User: How can a small protein grip a surface where greasy and aromatic side chains lie among acids and bases, covering the first kind without stranding the charges? The target is the deglycase PfpI from a Candidatus Lokiarchaeota archaeon, possibly just one domain of it, and the candidate is a 76-residue minibinder.

Target sequence: MGKKLAFLATNGFEDSEFLYPYIRVKEAGHNPEIISLSKETIKGKHGVPMQPDLTIEEADPNFYDGLILPGGANNPDHLRRHQKVLDFVSKINEQNKLIAAICHAGWVLISAKILDGRKATSFFAIKDDMINAGVKFLDQSVVIDKNLITSRHPDDLPDFMKEILKHLS

Starting binder: QFYFSAKELARFMDAFLRVASALRRFYRENGDGGRSVEEDIRILLERGEFSEDDLKDAYRFLEKYGLKRLEDFLDV

Computed backbone of the complex, before any changes:
């Protein structure tokens, strides 16, 4: 029986940072669900369309075993504006469930206020933001701090998913 | 709908990531040398950065999702 995984994204997600985790968790027998700000089709920054399974208003954090946050700059920039997104992230973290974030997705975690004192990485352009939020920043392909798994950009995706799948096994 | 298994899609995407990563590194090291992306791919194949099978699978990934060009993924 696979794990239930929340994929939280909106328009402007980085296509490979969404698709590679989504495909790999399915390959491993897990059950990803796409959560967004509405039921409308979302589009990646390179044009890949994805159909949300439910809205953040409908999503119950207790239903999920983990949360995966792809990057792309516009995606987390818009997600972090919504208190229900931040509450969902905070609830997942409070339960010590997987939180996996890559690239600019760290902005959502900053706004959810779960990063103070944590080891993490991100896309380099938001490094100062992560440090100012209290992160012990490490410039490496994947950083693991208990339930938190973070990576920097698409080149890190193989290492990112290796550690995520290990955590879920 | 015609369907690749999740395992097949994972293989295609692994190959896509290898090819895209090699191209990004090559661009960073060598810049826009006035070469086409096809010329850059040929150089990287010769160096063994990825295989002909990797390239074929990378294009299968692009085709599956209606994506046209590897070079669209060079800037993160």
């Amino acid at each position: 029986m696979g794990k239930k995984l929340a994929f939280l994204a909106t328009n402007g997600f980085e296509d490979s940072e969404f698709l590679y985790p989504y495909i790999r968790v399915k390959e491993a027998g897990h059950n990803p669900e796409i959560i967004s700000l509405s039921k409308e089709t979302i589009k990646g920054k390179h044009g890949v369309p994805m159909q949300p399974d439910l809205t953040i208003e409908e999503a119950d954090p207790n239903f999920y075993d983990g949360l995966i946050l792809p990057g792309g700059a516009n995606n987390p920039d818009h997600l972090r504006r919504h208190q229900k997104v931040l509450d969902f992230v905070s609830k997942i973290n409070e339960q010590n469930k997987l939180i996996a974030a890559i690239c600019h997705a760290g902005w959502v975690l900053i706004s959810a206020k779960i990063l103070d004192g944590r080891k993490a990485t991100s896309f380099f352009a938001i490094k100062d933001d992560m440090i100012n939020a209290g992160v012990k920043f490490l410039d490496q392909s994947v950083v693991i701090d208990k339930n938190l798994i973070t990576s920097r950009h698409p080149d890190d995706l193989p290492d990112f998913m290796k550690e995520i799948l290990k955590h879920l096994s | 709908q015609f369907y690749f298994s999740a395992k097949e899609l994972a293989r295609f995407m692994d190959a896509f990531l290898r090819v895209a990563s090699a191209l990004r590194r090559f661009y960073r090291e060598n810049g826009d040398g006035g070469r086409s992306v096809e010329e850059d791919i040929r150089i990287l194949l010769e160096r063994g950065e990825f295989s002909e099978d990797d390239l074929k699978d990378a294009y299968r990934f692009l085709e599956k999702y209606g994506l046209k060009r590897l070079e669209d993924f060079l800037d993160v």

Model: In the starting model, the binder's first helix runs across the target's L19, Y20, I23 and E27 and reaches its D155. The third helix and the loop after it meet the target's L19, H46, V48 and P154. All structures and binding effects here are computed, and none is measured.

User: Taking each mutant against the best so far, the working design, what does D14E/N30E do to the binder?

Model: It gives a predicted gain and becomes the working design. In the first helix, E14 keeps the hydrogen bond and packing that D14 has with the target's Y20, and adds a salt bridge to the target's R24, plausibly through its longer reach. Binder L17 loses contact with target P158. Position 30 has no steady contact either way, so D14E is the likelier cause, though it is not isolated.

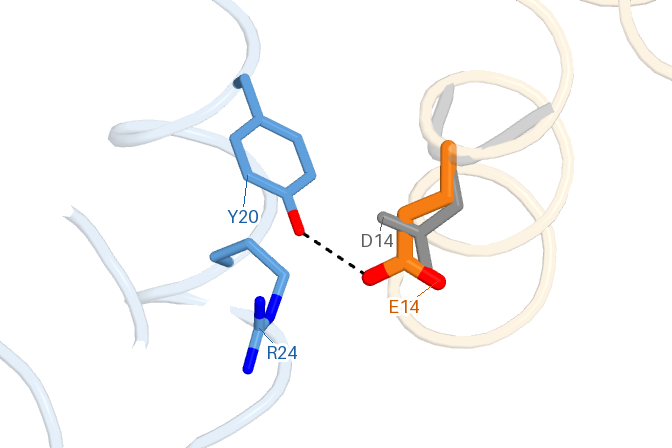
D14E beside target Y20 and R24, with the old side chain gray, the new one orange and target residues blue. Each close-up shows one of several predicted models, with close polar atoms joined by dashes; the discussion ignores those that don't recur across predictions.

User: What about A6I/S21A/L44A?

Model: Predicted affinity is essentially unchanged, so the working design stays. In the first helix, I6 adds the target's I23 to the K26 and E27 that alanine already meets, while A21 gives up serine's hydrogen bond to target D155. Binder L67 picks up target H46, and position 44 stays off the interface. Extra packing may offset the lost bond.

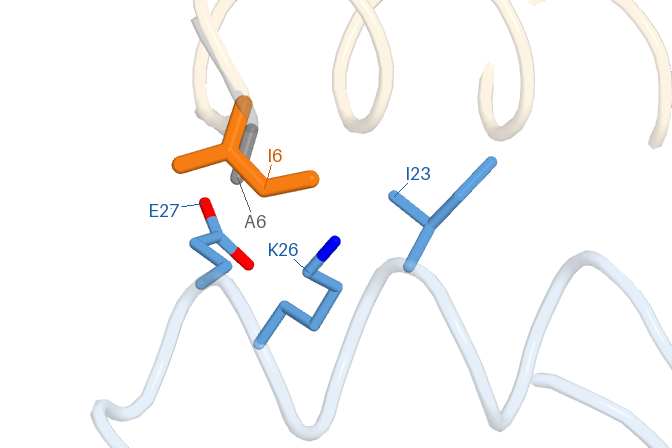
A6I with target I23, K26 and E27.

User: And K7Q/F16M/S21R?

Model: A large predicted loss follows, with no reliable pose from which to read new contacts. All three lie in the first helix. K7 only grazes target E27, and F16 has no steady contact. Arginine at 21 could in principle pair with target D155, but may be too bulky for serine's place.

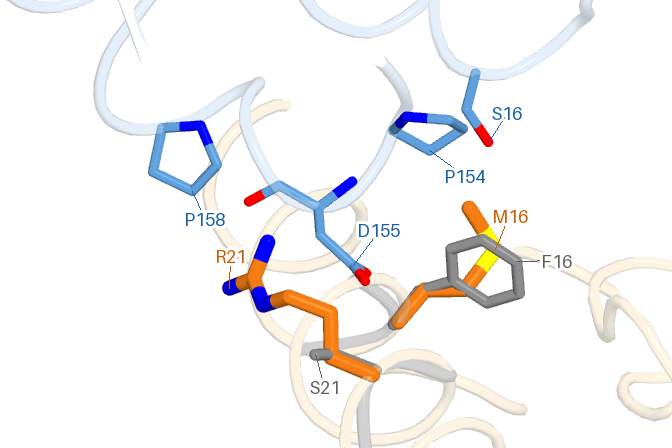
S21R and F16M on the working design's pose, with target S16, P154, D155 and P158.

User: How does K7M/M13L/D72W fare?

Model: It ranks far worse and cannot be placed confidently on the target. Binder M13 lies against the target's S16, L19 and Y20, where branched leucine may fit differently. The mutant also removes a charge at 7 and puts a large ring at loop position 72, whose backbone hydrogen-bonds to target H46. Any of these could be responsible.

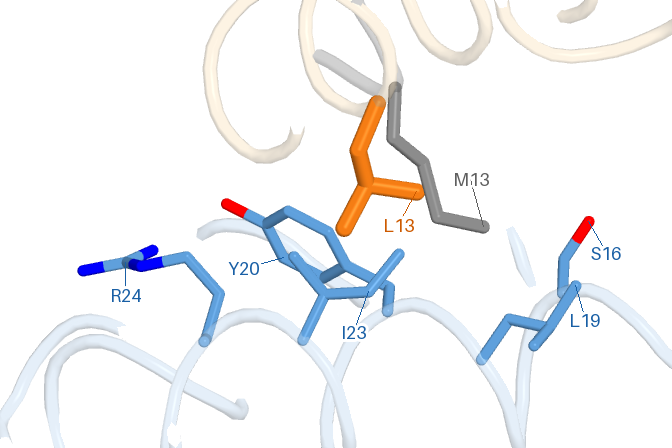
M13L on the working design's pose, with target S16, L19, Y20, I23 and R24.

User: What happens with F4Y/L67F?

Model: The pair is predicted to be tolerated, without advantage, and is not kept. In the loop after the third helix, L67 touches target V48, whereas the broader F67 ring also covers H46 and G47. Binder S21, however, loses its hydrogen bond to target D155. Neither residue at position 4 makes steady contact.

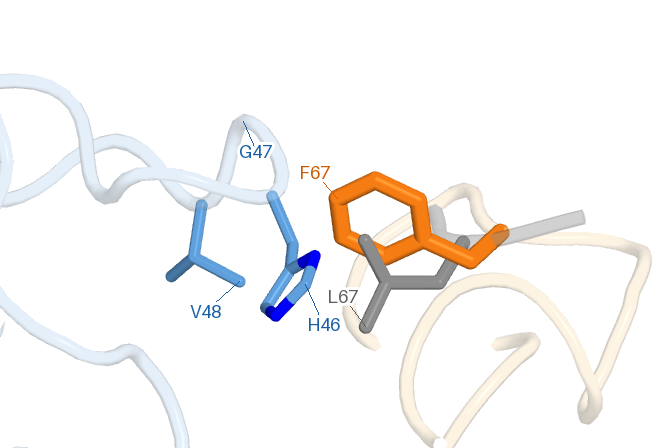
L67F with target H46, G47 and V48.

User: And Q1S/A6I/S21A/L67F?

Model: This combination is predicted to boost binding and is carried forward. I6 again reaches target I23, F67 spreads over target H46, G47 and V48, and A21 barely meets target D155. Binder D75 gains a salt bridge to target K45 and a backbone hydrogen bond to H46, while position 1 has no steady contact. A6I, S21A and L67F have each appeared in a neutral mutant, so the benefit may depend on combining them, although Q1S could contribute.

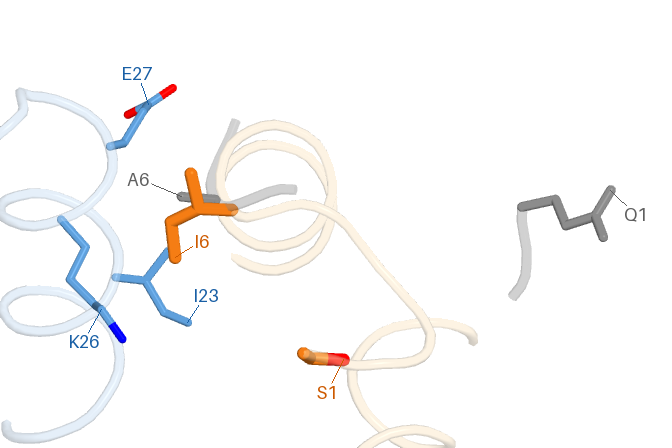
A6I and Q1S, with target I23, K26 and E27.

User: What does M13A/A20V/K64E do?

Model: Predicted affinity increases, making this the working design. Of methionine's partners on the target, S16, L19 and Y20, alanine keeps only Y20. Yet binder L17 regains target P158, Y65 reaches target I23, and F67 reaches target D15. Lost are F67's contact with target G47, D72's backbone bond to target H46 and D75's salt bridge to target K45. A smaller residue at 13 may let the binder settle differently, though V20 and E64, neither in steady contact, could act through the fold.

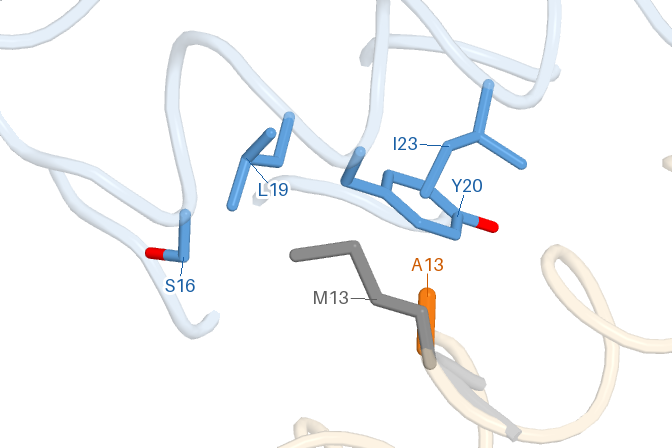
M13A with target S16, L19, Y20 and I23.

User: How about I6M/A21H/R24N?

Model: Predicted affinity decreases sharply, and no dependable pose emerges. Binder A21 and R24 both rest against target D155, with R24 forming a salt bridge. Asparagine is too short and uncharged to reproduce that, and histidine may crowd the spot. Methionine also changes the shape presented to the target's I23, K26 and E27.

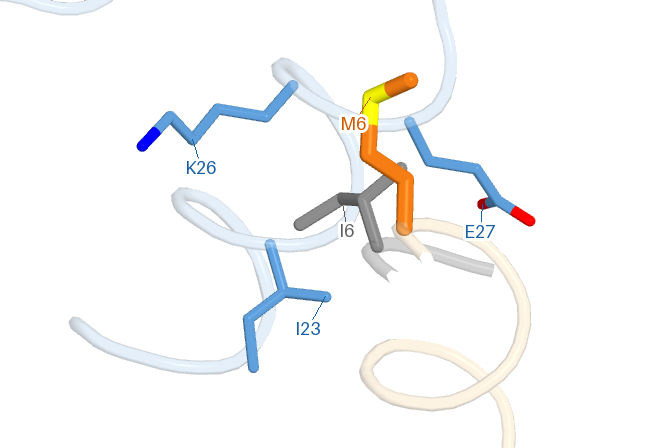
I6M on the working design's pose, with target I23, K26 and E27.

User: And K7E/R24L/D72Q?

Model: This mutant ranks far worse, with its placement uncertain. Leucine at binder position 24 offers a hydrocarbon where target D155 has had a positive partner. K7E puts an acid near target E27, which could repel it, and D72Q alters a residue that now only brushes target H46.

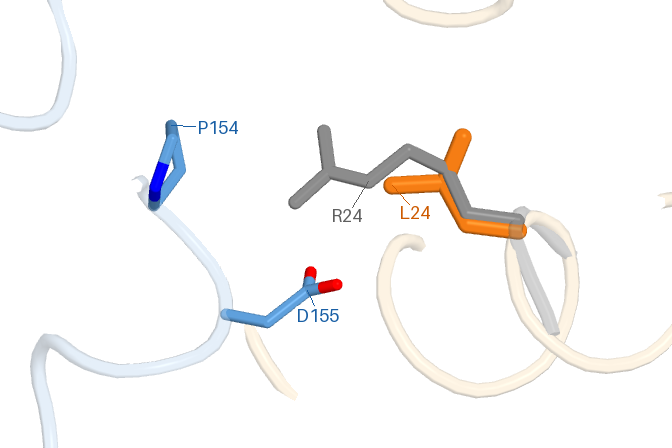
R24L on the working design's pose, with target P154 and D155.

User: What is the result of A13V/E14D/F16R/R24Y?

Model: The set is predicted to be severely damaging and yields no trustworthy complex. Valine adds bulk against target Y20, and aspartate shortens the side chain that hydrogen-bonds to it, although the starting design makes that bond with aspartate. Tyrosine cannot form a salt bridge to target D155. F16R puts a charge at a position that scarcely touches target S16 and may face the binder's core.

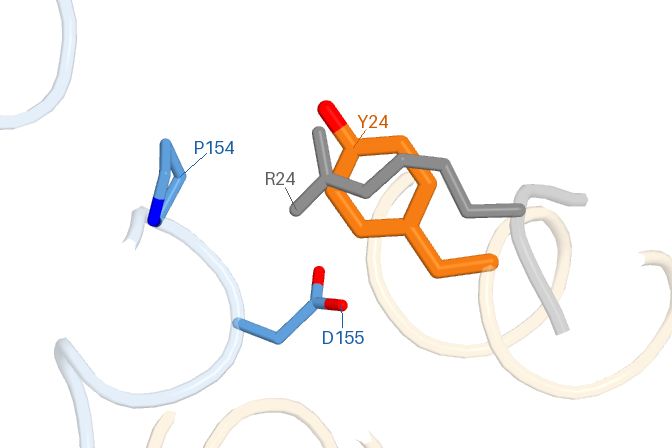
R24Y on the working design's pose, with target P154 and D155.

User: What about A21E/F73G?

Model: They are predicted to diminish binding greatly, leaving no convincing pose. A21E sets an acid against target D155, inviting repulsion. F73G strips away the ring that rests on target H46 and probably loosens the binder's loop. Either could suffice.

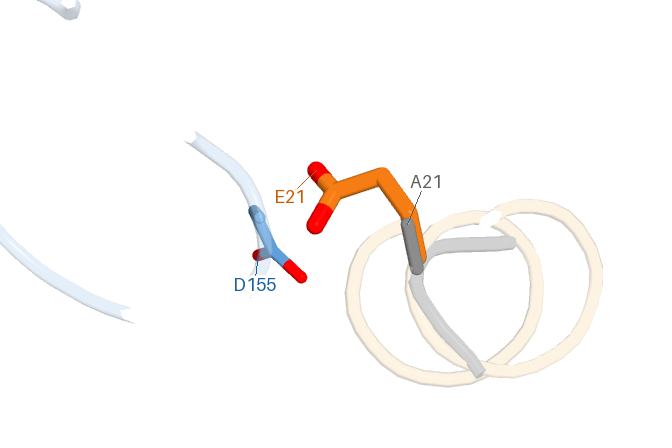
A21E on the working design's pose, with target D155.

User: How does K7Y/F61L/F73A/V76D compare?

Model: It ranks much worse, and the binder's position is unresolved. Besides replacing K7, it shrinks the side chains that meet target L19, from F61 in the third helix, and target H46, from F73. It also puts a charge where binder V76 touches the target's nonpolar F123 and P154. Lost hydrophobic packing is a reasonable inference.

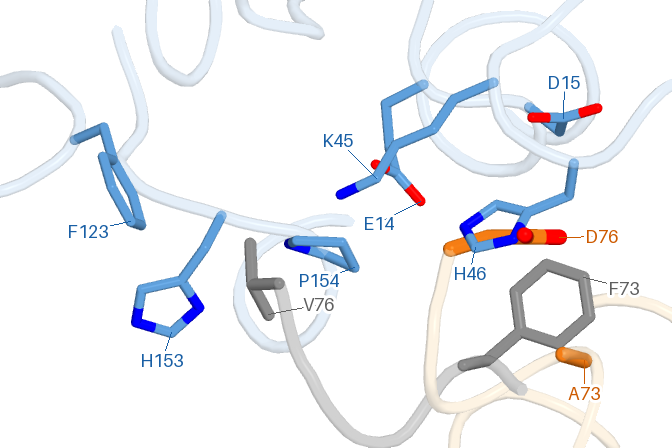
V76D and F73A on the working design's pose, with target E14, D15, K45, H46, F123, H153 and P154.

User: And K7G/Y65E/F67Y?

Model: The predicted loss is large, with no confidently modelled interface. Binder Y65, in the third helix, covers the target's L19, I23 and V48, a greasy patch ill suited to glutamate. F67Y adds a hydroxyl to the ring lying against target D15, L19, H46 and V48, and glycine at 7 may destabilize the first helix.

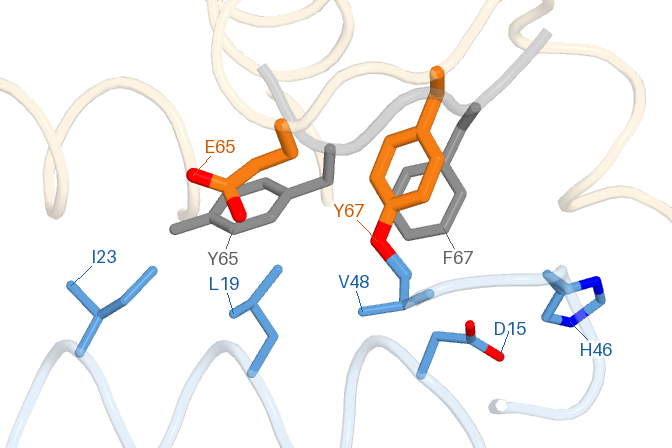
F67Y and Y65E with target D15, L19, I23, H46 and V48.

User: What does E14A/A21D/D72Y give?

Model: Predicted affinity falls steeply, and the pose is unreliable. Alanine at binder position 14 has no side-chain group to hydrogen-bond with target Y20, A21D brings an acid up to target D155, and D72Y adds bulk near target H46. Their separate costs are unknown.

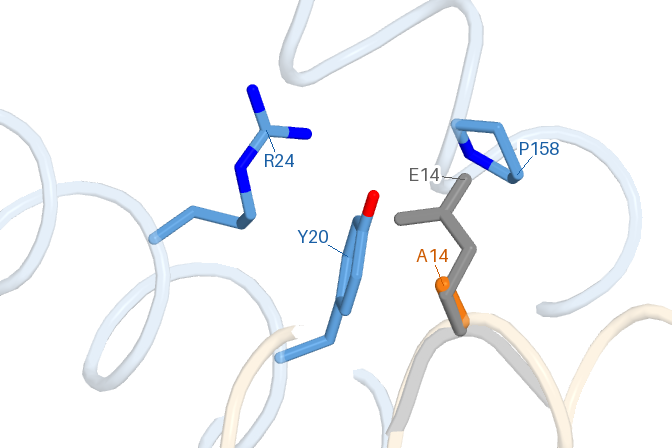
E14A on the working design's pose, with target Y20, R24 and P158.

User: How about I6M/F16I?

Model: These are predicted to be highly damaging, with no credible pose. Both preserve hydrophobic character, and the contacts do little to explain the size of the loss. Flexible methionine may fit the target's I23, K26 and E27 less well than isoleucine. Binder F16 hardly touches the target, but every mutant replacing it fares badly, which suggests a role in the fold.

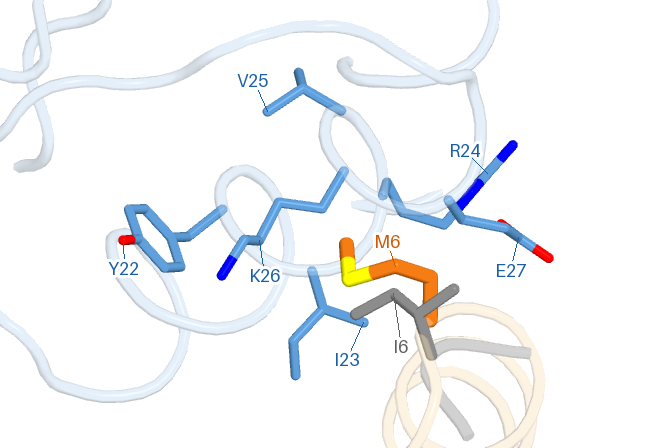
I6M on the working design's pose, with target Y22, I23, R24, V25, K26 and E27.

User: And R24A/D72R/F73E/D75R?

Model: The mutant ranks far worse and has no well-defined pose. It removes the binder's salt bridge to target D155 and swaps the ring on target H46 for an acid. Two loop aspartates, only lightly touching target H46 and K45, become arginines, which K45 might repel.

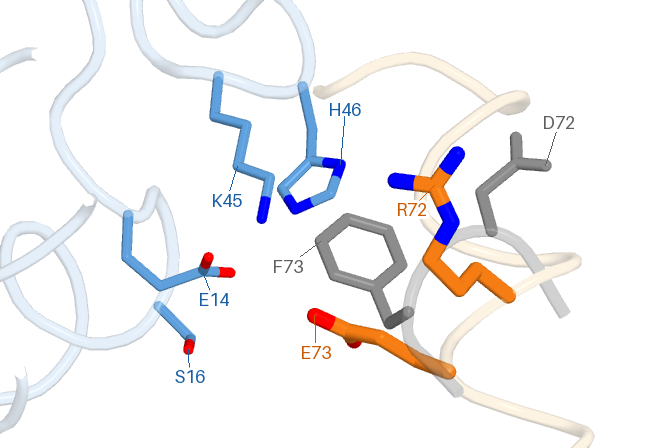
F73E and D72R with target E14, S16, K45 and H46.

User: Which design comes out best overall?

Model: The one carrying Q1S/A6I/M13A/D14E/A20V/S21A/N30E/K64E/L67F. It ranks far better than the start, and its predicted interface is confident.

Final binder: SFYFSIKELARFAEAFLRVVAALRRFYREEGDGGRSVEEDIRILLERGEFSEDDLKDAYRFLEEYGFKRLEDFLDV

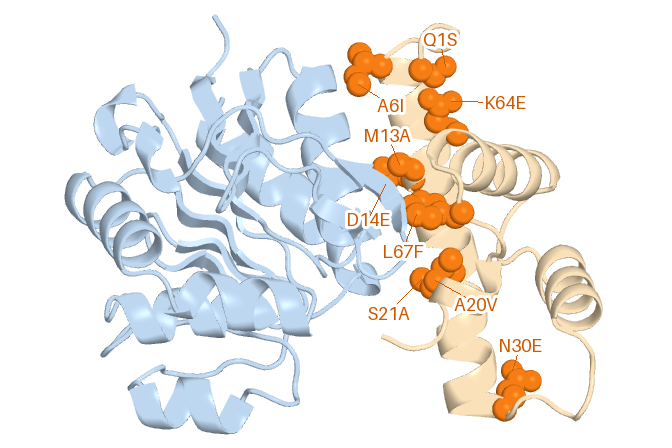
The final complex, with the target pale blue, the binder pale orange and side chains that differ from the start as orange spheres.

User: So what does this target want from a binder?

Model: The predictions favor a helix that alternates close nonpolar packing with a few polar partners. Binder I6 and L9 meet target I23, A10 meets target E27, and L17 lies against target Y20, L157 and P158. Alanine suffices at 13 and 21. Glutamate at 14 hydrogen-bonds to target Y20, although its salt bridge to target R24 is absent from the final model, and arginine at 24 pairs with target D155.

Beside that helix, they favor aromatic rings at binder positions 61, 65, 67 and 73, which together cover the target's L19, I23, V48 and H46, and a nonpolar residue at 76 for target F123 and P154.

They disfavor acids or bulky residues at binder position 21, losing the arginine at 24, and shrinking or charging the aromatic group. Replacing binder K7, F16 or D72 also accompanies large predicted losses, despite their slight contact with the target. Since every mutant combines mutations, these preferences are inferences from patterns, and no single position's contribution is established.